Side-chain requirements of a nanobody against ApaG

The binding site on ApaG, a Flavobacteriales protein annotated as a Co2+/Mg2+ efflux protein, poses a problem of mixed chemistry. Exposed aromatic and aliphatic side chains lie among charged groups and serines, so a binder must cover nonpolar surface while compensating any polar group it strips of water. Here a nanobody is mutated against this site, and each variant is compared with the parent sequence, the best design up to that point. All structures and binding effects are computed, not measured, and may be mistaken.

The target sequence is: MTTALNSGIIISVDSRYEEKFSNPIAKLYLFSYGIRIENKNEGAIQLISRYWKITDSNTHEREVKGEGVIGEKPIIKPGESYTYRSSCDFTTDMGKMSGYYVMKNLESGLNFNVEIPEFSLIVPYKLN

The starting nanobody is: EVQLVESGGGLVQAGGSLRLSCVASGIIVSLRDMAWYRQPPGNERDWVATIVLDDTTYADSVKGRFTVSRDNAKNTLYLQMNSLEPEDTATYYCWDENLNIWGQGTLVTVSS

Folding the sequences together gives this model.
Amino acid sequence: MTTALNSGIIISVDSRYEEKFSNPIAKLYLFSYGIRIENKNEGAIQLISRYWKITDSNTHEREVKGEGVIGEKPIIKPGESYTYRSSCDFTTDMGKMSGYYVMKNLESGLNFNVEIPEFSLIVPYKLN
Amino acid sequence: EVQLVESGGGLVQAGGSLRLSCVASGIIVSLRDMAWYRQPPGNERDWVATIVLDDTTYADSVKGRFTVSRDNAKNTLYLQMNSLEPEDTATYYCWDENLNIWGQGTLVTVSS
Repeated sequence: MTTALNSGIIISVDSRYEEKFSNPIAKLYLFSYGIRIENKNEGAIQLISRYWKITDSNTHEREVKGEGVIGEKPIIKPGESYTYRSSCDFTTDMGKMSGYYVMKNLESGLNFNVEIPEFSLIVPYKLN
Repeated sequence: EVQLVESGGGLVQAGGSLRLSCVASGIIVSLRDMAWYRQPPGNERDWVATIVLDDTTYADSVKGRFTVSRDNAKNTLYLQMNSLEPEDTATYYCWDENLNIWGQGTLVTVSS
């Protein structure tokens, strides 16, 4: 689990190898990651969009940009948390992800970025 | 060259059922975070349902009436729509969250 505090927002990430969805013989490796976003600000915030940089172990990089997460643009009230789980597929047995969310402070109407801490995605047999 | 192609829309009476299909090429549906959205005439796109791994989630307006599923052999995502109401009238879109890619949409019209 990786955790960071930025702009009054705590982001926690946990990742997991999804063995039953993967096929190493075909070089298909699926990971899931759970995100917890806790609002320590005094005003409500809304998640507007996300940006991901995804790097596999052969140094290939790709980007994902999109509105919301898993179909939602959650509003997180002061002191509350939002959690979701998403997935990422690789053609190698390890990689990493990093990025940011664009958040909107609903009191000021201003957008601001919240960094997502870099986390690794590694099949368990490589962790010894 | 990822493509998502929706089909199965049409005209149906209130209380009826339809099953929408989203056939994918260039991706493997079972490995993707996928969703259904709908756009009512003259309105913005609304989220309907999402599937991540084996977990499905639904908008409150469709819970208990709509079901998302996959057929891995056909690389297809489905939306089963039961107990349809006129307010379900919309163009329905399939979406790959990982790539932020949309299909062309399929129109569902529910008559009263």

Residues are numbered sequentially along each chain, without an antibody numbering scheme, and all mutations are in the binder. In the starting model, CDR1 and CDR2 meet a nonpolar patch formed by the target's helical Phe21 and its Leu28 and Leu30. The binder's Asp33 hydrogen-bonds to the target's strand residues Ser86 and Ser87, while CDR3 reaches the target's Arg50 and Lys65.

1. Leu31Ile in CDR1 is combined with Val52Glu and Leu53Met in CDR2. In the parent, Leu31 rests against the target's Phe21, Leu28, Leu30 and Asp89, Val52 against its Ser86, and Leu53 against its Glu18 and Phe21. The variant ranks worse. It has no reliable binding pose, so the cost of reshaping the leucines cannot be separated from that of the added charge.

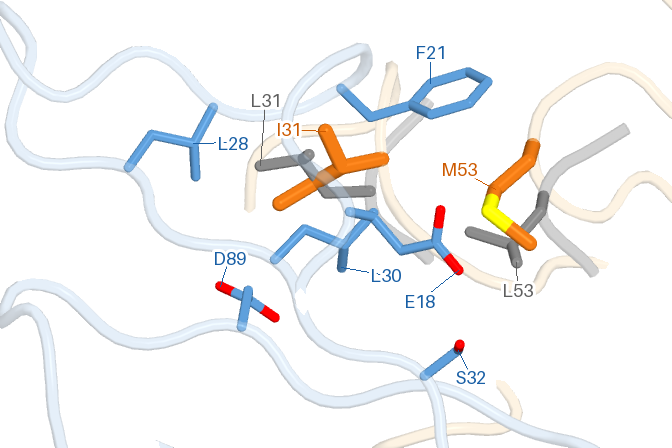
Leu31Ile and Leu53Met near the target's Glu18, Phe21, Leu28 and Leu30, with old side chains in gray, new ones in orange and target residues in blue. The close-ups each come from a single predicted structure, whose polar contacts are dashed; the text goes by what most predictions agree on, which may be fewer bonds.

2. Leu31Asn and Asp33Leu alter two CDR1 residues, one lying on the nonpolar patch and the other hydrogen-bonded to the target's Ser86 and Ser87. Predicted binding is far worse, and the model finds no convincing placement. Both changes plausibly mismatch their surroundings: an amide faces hydrocarbon, and leucine's side chain cannot accept hydrogen bonds from serine.

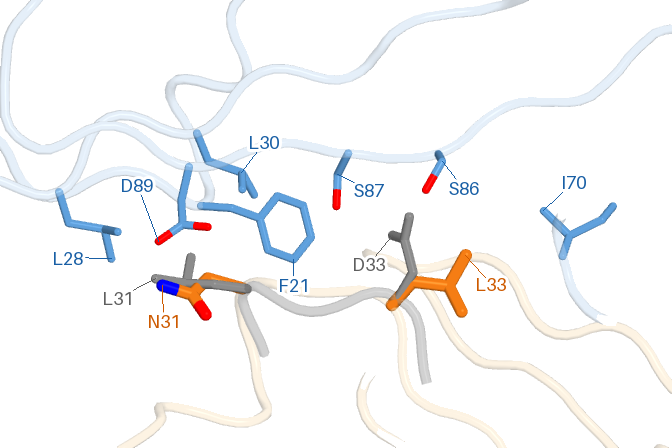
Leu31Asn and Asp33Leu with the target's Phe21, Leu28, Leu30, Ser86 and Ser87.

3. Leu53Lys alone puts a positive charge on the binder position that touches the target's Glu18 and Phe21. This variant ranks far worse, with no dependable pose. Although the glutamate offers a possible salt bridge, the result suggests that nonpolar contact with the phenylalanine matters more.

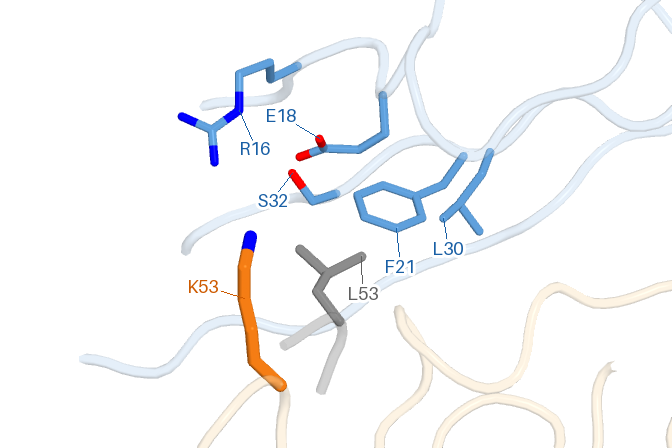
Leu53Lys beside the target's Arg16, Glu18 and Phe21.

4. Thr50Phe, Val52Glu and Leu53Asn together remodel CDR2. The original threonine contacts the target's Ile70 and hydrogen-bonds to its backbone, while the valine and leucine cover the target's Ser86, Glu18 and Phe21. The modelled interface deteriorates greatly, leaving the binder's position uncertain. The ring's bulk or either new polar group could be responsible.

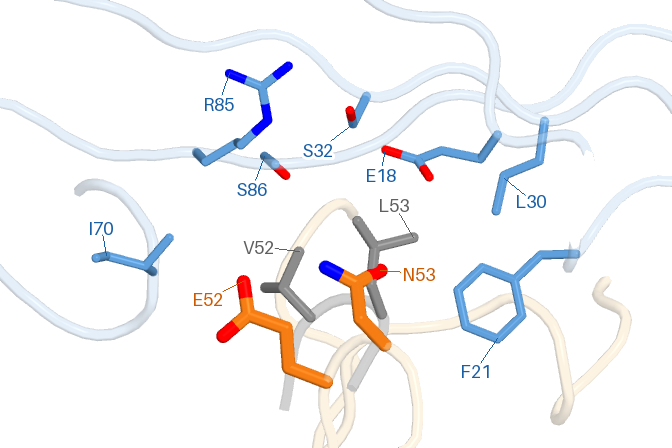
Leu53Asn and Val52Glu with the target's Glu18, Phe21, Ile70 and Ser86.

5. Leu53Asp, again a single mutation, brings a negative charge to the contact with the target's Glu18 and Phe21. It is predicted to bind far worse and yields no trustworthy pose. Repulsion from the glutamate may contribute, but since lysine also ranks poorly, the simpler inference is that this position needs a nonpolar side chain.

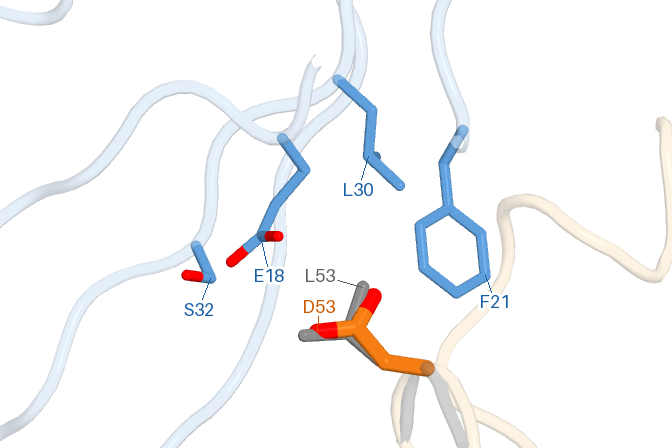
Leu53Asp laid onto the parent's pose, near the target's Glu18, Phe21 and Leu30.

6. Asn100Gln lengthens by one methylene a CDR3 residue that hydrogen-bonds to the backbone of the target's Lys65. The variant ranks better and becomes the parent sequence. Gln100 gives up that bond and lies against the target's Val64 and Lys65, and the binder's Leu53 now also reaches the target's Leu30. Elsewhere, the binder's Thr50 and Asn98 lose hydrogen bonds to the target backbone, and its Glu97 leaves the target's Ile70. The added packing apparently outweighs these losses.

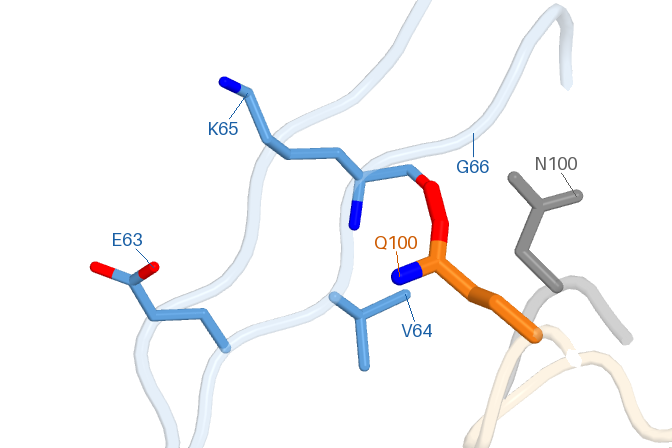
Asn100Gln alongside the target's Val64, Lys65 and Gly66.

7. Leu53Ala and Gln100Asp shorten the side chains that contact, respectively, the target's Glu18, Phe21 and Leu30 and its Val64 and Lys65. The pair ranks worse. Ala53 still touches the glutamate and phenylalanine but not the leucine, and Asp100 has no persistent partner. Reduced packing at either site may explain the decline, which comes even though the binder's Thr50 regains its hydrogen bond.

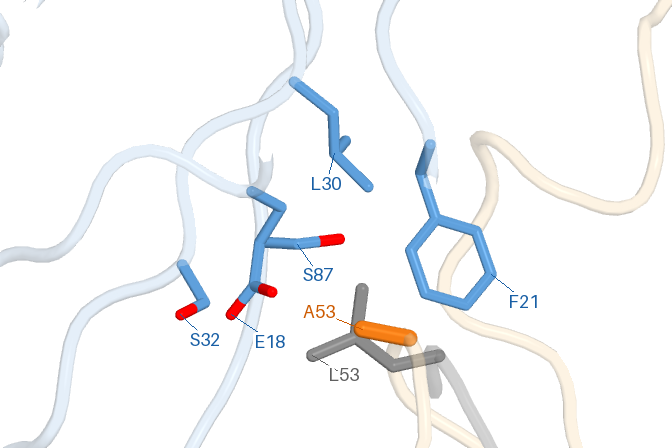
Leu53Ala facing the target's Glu18, Phe21 and Leu30.

8. Val52Glu is joined by Thr57Asp in CDR2 and Asn98His in CDR3. The parent's valine sits on the target's Ser86, whereas the threonine only grazes the target's Ile70, and the asparagine its Val64 and Ser87 to Asp89. Binding is predicted to be far worse, and no pose is well supported. Glutamate at 52 again accompanies a decline, perhaps because it is costly to bury, though it is never tested alone.

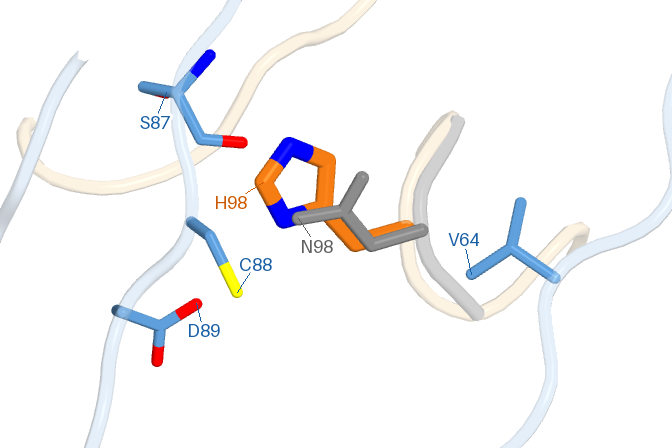
Asn98His laid onto the parent's pose, near the target's Val64, Ser87, Cys88 and Asp89.

9. Leu53Phe, Asp54Leu and Asn98Phe introduce larger nonpolar groups. They replace the leucine on the target's Glu18, Phe21 and Leu30, an aspartate salt-bridged to the target's Lys20, and the lightly engaged CDR3 asparagine. The variant ranks far worse and cannot be placed with confidence. Crowding and loss of the aspartate are both plausible causes, and added hydrophobicity is evidently not sufficient.

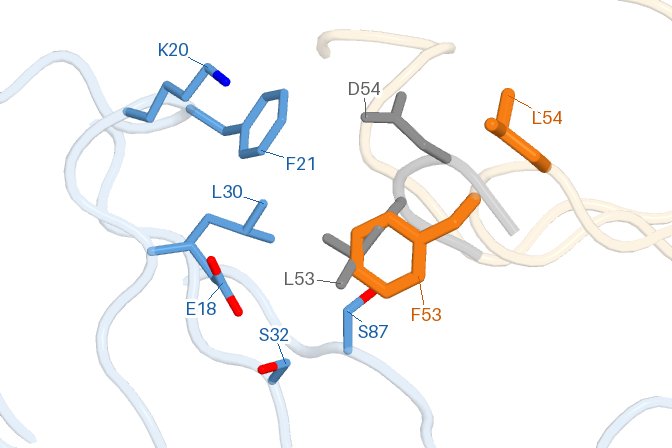
Leu53Phe and Asp54Leu with the target's Glu18, Lys20, Phe21 and Leu30.

10. Leu31Asn returns with Asp54Tyr, changing the residue on the target's Phe21, Leu28 and Leu30 and the one paired with its Lys20. The modelled interface deteriorates sharply. Asn31 only skims the patch, Tyr54 lies on the target's Phe21 without the salt bridge, and the binder's Leu53 loses the target's Leu30. The new aromatic contact seems a poor exchange for what is lost.

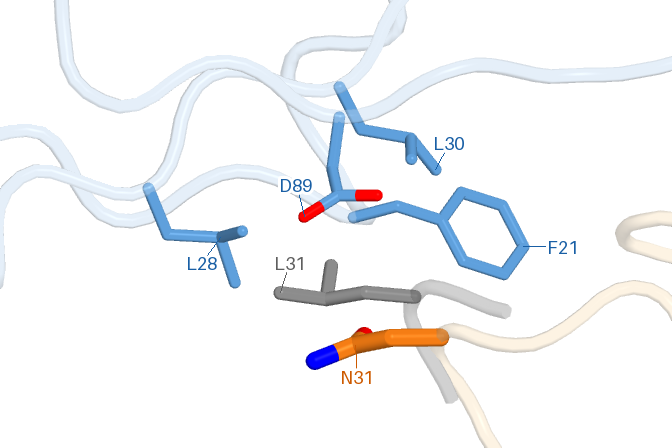
Leu31Asn opposite the target's Phe21, Leu28 and Leu30.

11. Leu31Ile, Val52Leu and Asp54Glu each preserve chemical class, at positions that meet the nonpolar patch and the target's Ser86 and Lys20, respectively. Together they rank far worse, without a credible pose. This suggests that branching or length matters at one or more of these positions.

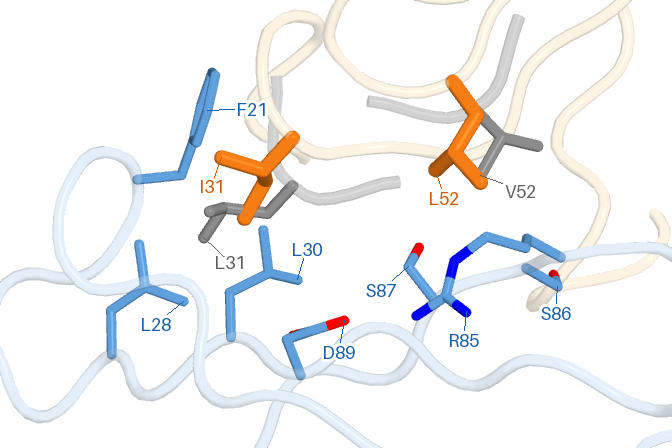
Leu31Ile and Val52Leu with the target's Phe21, Leu28, Leu30 and Ser86.

12. Leu31Tyr and Leu53Trp put aromatic rings in place of both leucines on the patch, and Asp54Gly removes the partner of the target's Lys20. The variant is predicted to bind far worse. Tyr31 retains only the target's Phe21, Trp53 lies against its Glu18, Ser32 and Arg85, and Gly54 makes no lasting contact. The binder's Val52 shifts from the target's Ser86 to its Ile70, and the binder's Asn98 gains hydrogen bonds to the target's Ser87. The rings probably fit poorly, since neither covers the target's leucines.

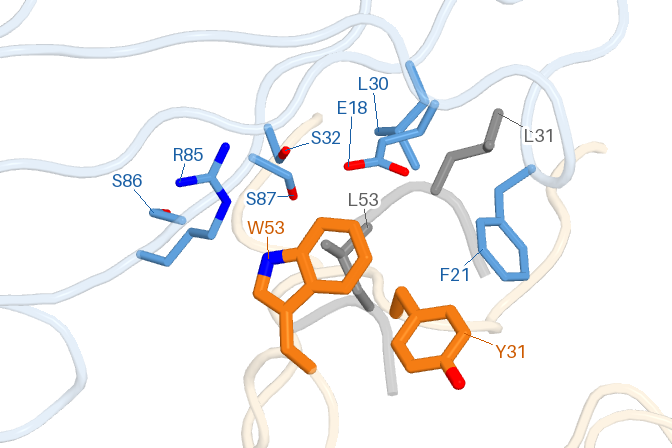
Leu53Trp and Leu31Tyr among the target's Glu18, Phe21, Leu30, Ser32 and Arg85.

13. Ser30Arg extends a CDR1 residue that just brushes the target's Phe21 and Leu30, while Leu53Val shortens the side chain on the target's Glu18, Phe21 and Leu30. The modelled interface improves, and both mutations enter the parent sequence. Arg30 lies against the target's Phe21 and hydrogen-bonds to its backbone. Val53 keeps the glutamate and phenylalanine contacts, and the binder's Leu31 regains the target's Asp89. Fuller enclosure of the phenylalanine is a likely benefit, although neither mutation is isolated.

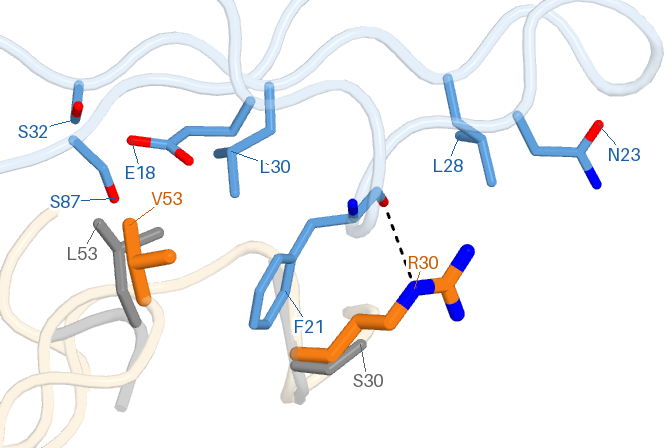
Leu53Val and Ser30Arg around the target's Phe21, with its Glu18, Asn23 and Leu30.

14. Met34Leu changes a CDR1 residue with no stable target contact, and Val53Ala trims the one on the target's Glu18 and Phe21. This combination ranks worse. Leu34 remains out of contact, and Ala53 keeps both partners. The binder's Trp47 and Gln100 lose the target's Gly71 and Lys65, while its Glu97 and Asn98 gain contacts around the target's Arg50 and Ile70. These shifts give no clear explanation, though alanine may fill the space less well than valine.

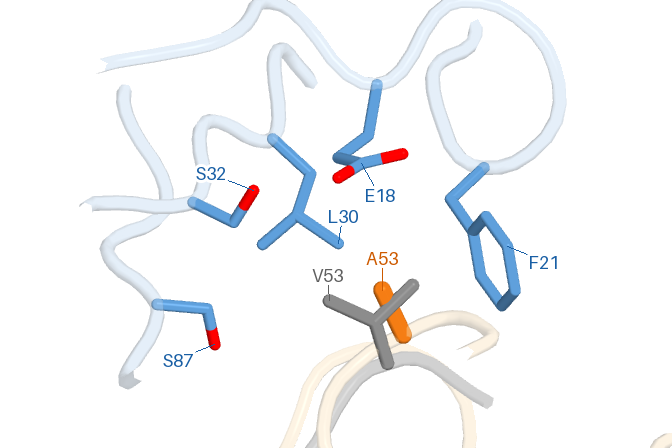
Val53Ala next to the target's Glu18, Phe21 and Leu30.

15. Arg30His and Arg32His in CDR1 accompany Glu97Asp in CDR3. In the parent, Arg30 engages the ring and backbone of the target's Phe21, Arg32 forms a salt bridge with the target's Asp89, and Glu97 holds the target's Arg50 by a salt bridge and a backbone hydrogen bond. The variant is predicted to bind better and becomes the parent sequence. His30 stays on the phenylalanine, His32 only grazes the target's Ser87 and Asp89, and Asp97 keeps just the salt bridge. The binder's Gln100 also loses the target's Lys65. The contacts do not explain the gain, although shorter side chains may cost less to immobilise.

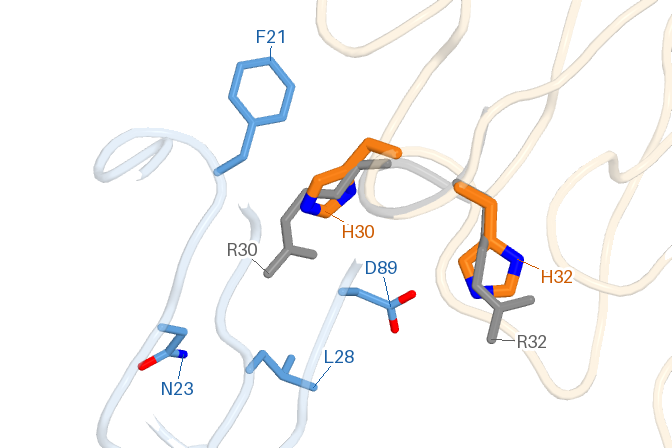
Arg30His and Arg32His near the target's Phe21, Asn23, Leu28 and Asp89.

16. Leu31Trp enlarges the residue now touching the target's Leu28, Leu30 and Asp89, and Asp54Ser shrinks one now resting on its Phe21. The ranking is far worse. Trp31 keeps the target's Leu28 and hydrogen-bonds to the backbone of its Phe21 but loses the other partners, while Ser54 scarcely reaches the phenylalanine. The binder's Ile28 and Thr50 also leave the target's Leu28 and Ile70, suggesting that the fit loosens more widely.

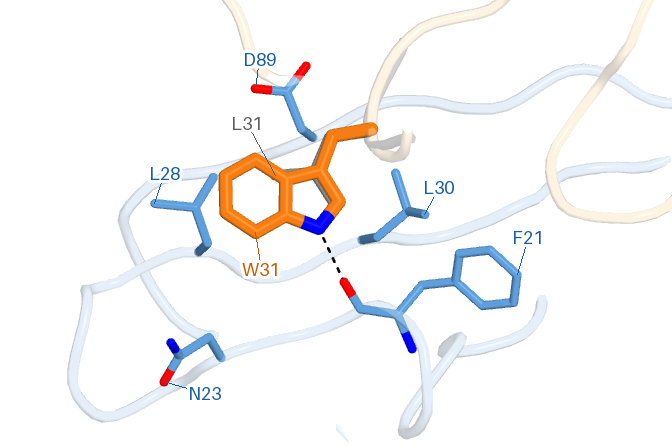
Leu31Trp with the target's Phe21, Leu28, Leu30 and Asp89.

The best design overall is variant 15, which carries Ser30His, Arg32His, Leu53Val, Glu97Asp and Asn100Gln. It ranks far better than the starting nanobody, and its interface is predicted with confidence.

Its sequence is: EVQLVESGGGLVQAGGSLRLSCVASGIIVHLHDMAWYRQPPGNERDWVATIVVDDTTYADSVKGRFTVSRDNAKNTLYLQMNSLEPEDTATYYCWDDNLQIWGQGTLVTVSS

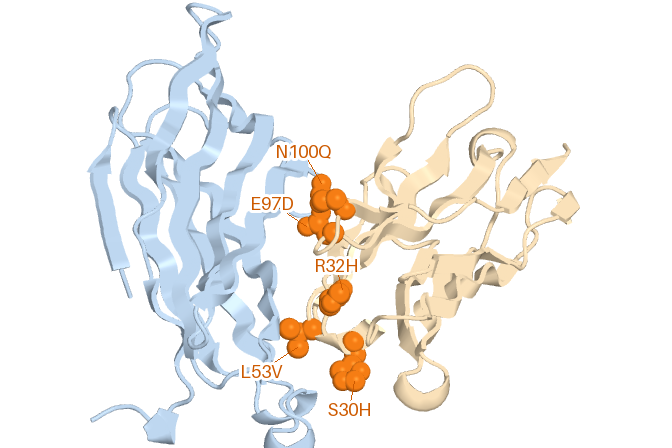
The final complex, with the target in pale blue, the binder in pale orange and the side chains that differ from the start as orange spheres.

The predictions favor a binder that covers the target's nonpolar patch with moderately sized side chains. The binder's His30, Val53 and Asp54 surround the target's Phe21, and its Ile28 and Leu31 cover the target's Leu28, with Leu31 also reaching the target's Leu30. Position 53 suits valine or leucine, and either charge there is strongly disfavored. Leucine at 31, valine at 52 and aspartate at 54 are best retained: every variant replacing one ranks lower, although always with other mutations present.

Around the patch, the models favor the binder's Asp33 bonded to the target's Ser86 and Ser87, a carboxylate at 97 paired with the target's Arg50, and Asn98 bonded to the target's Asp89. The binder's Thr50 rests on the target's Ile70, and its framework Trp47 on the target's Gly71 and Glu72. Glutamine is preferred to asparagine at 100, though it has no firm contact in the final model, and the initial salt bridges to the target's Lys20 and Asp89 appear dispensable. The changes to avoid are charge at 53 and, on the weaker evidence of combined mutations, large aromatic rings at 31 or 53, alanine at 53, asparagine at 31 and glutamate at 52.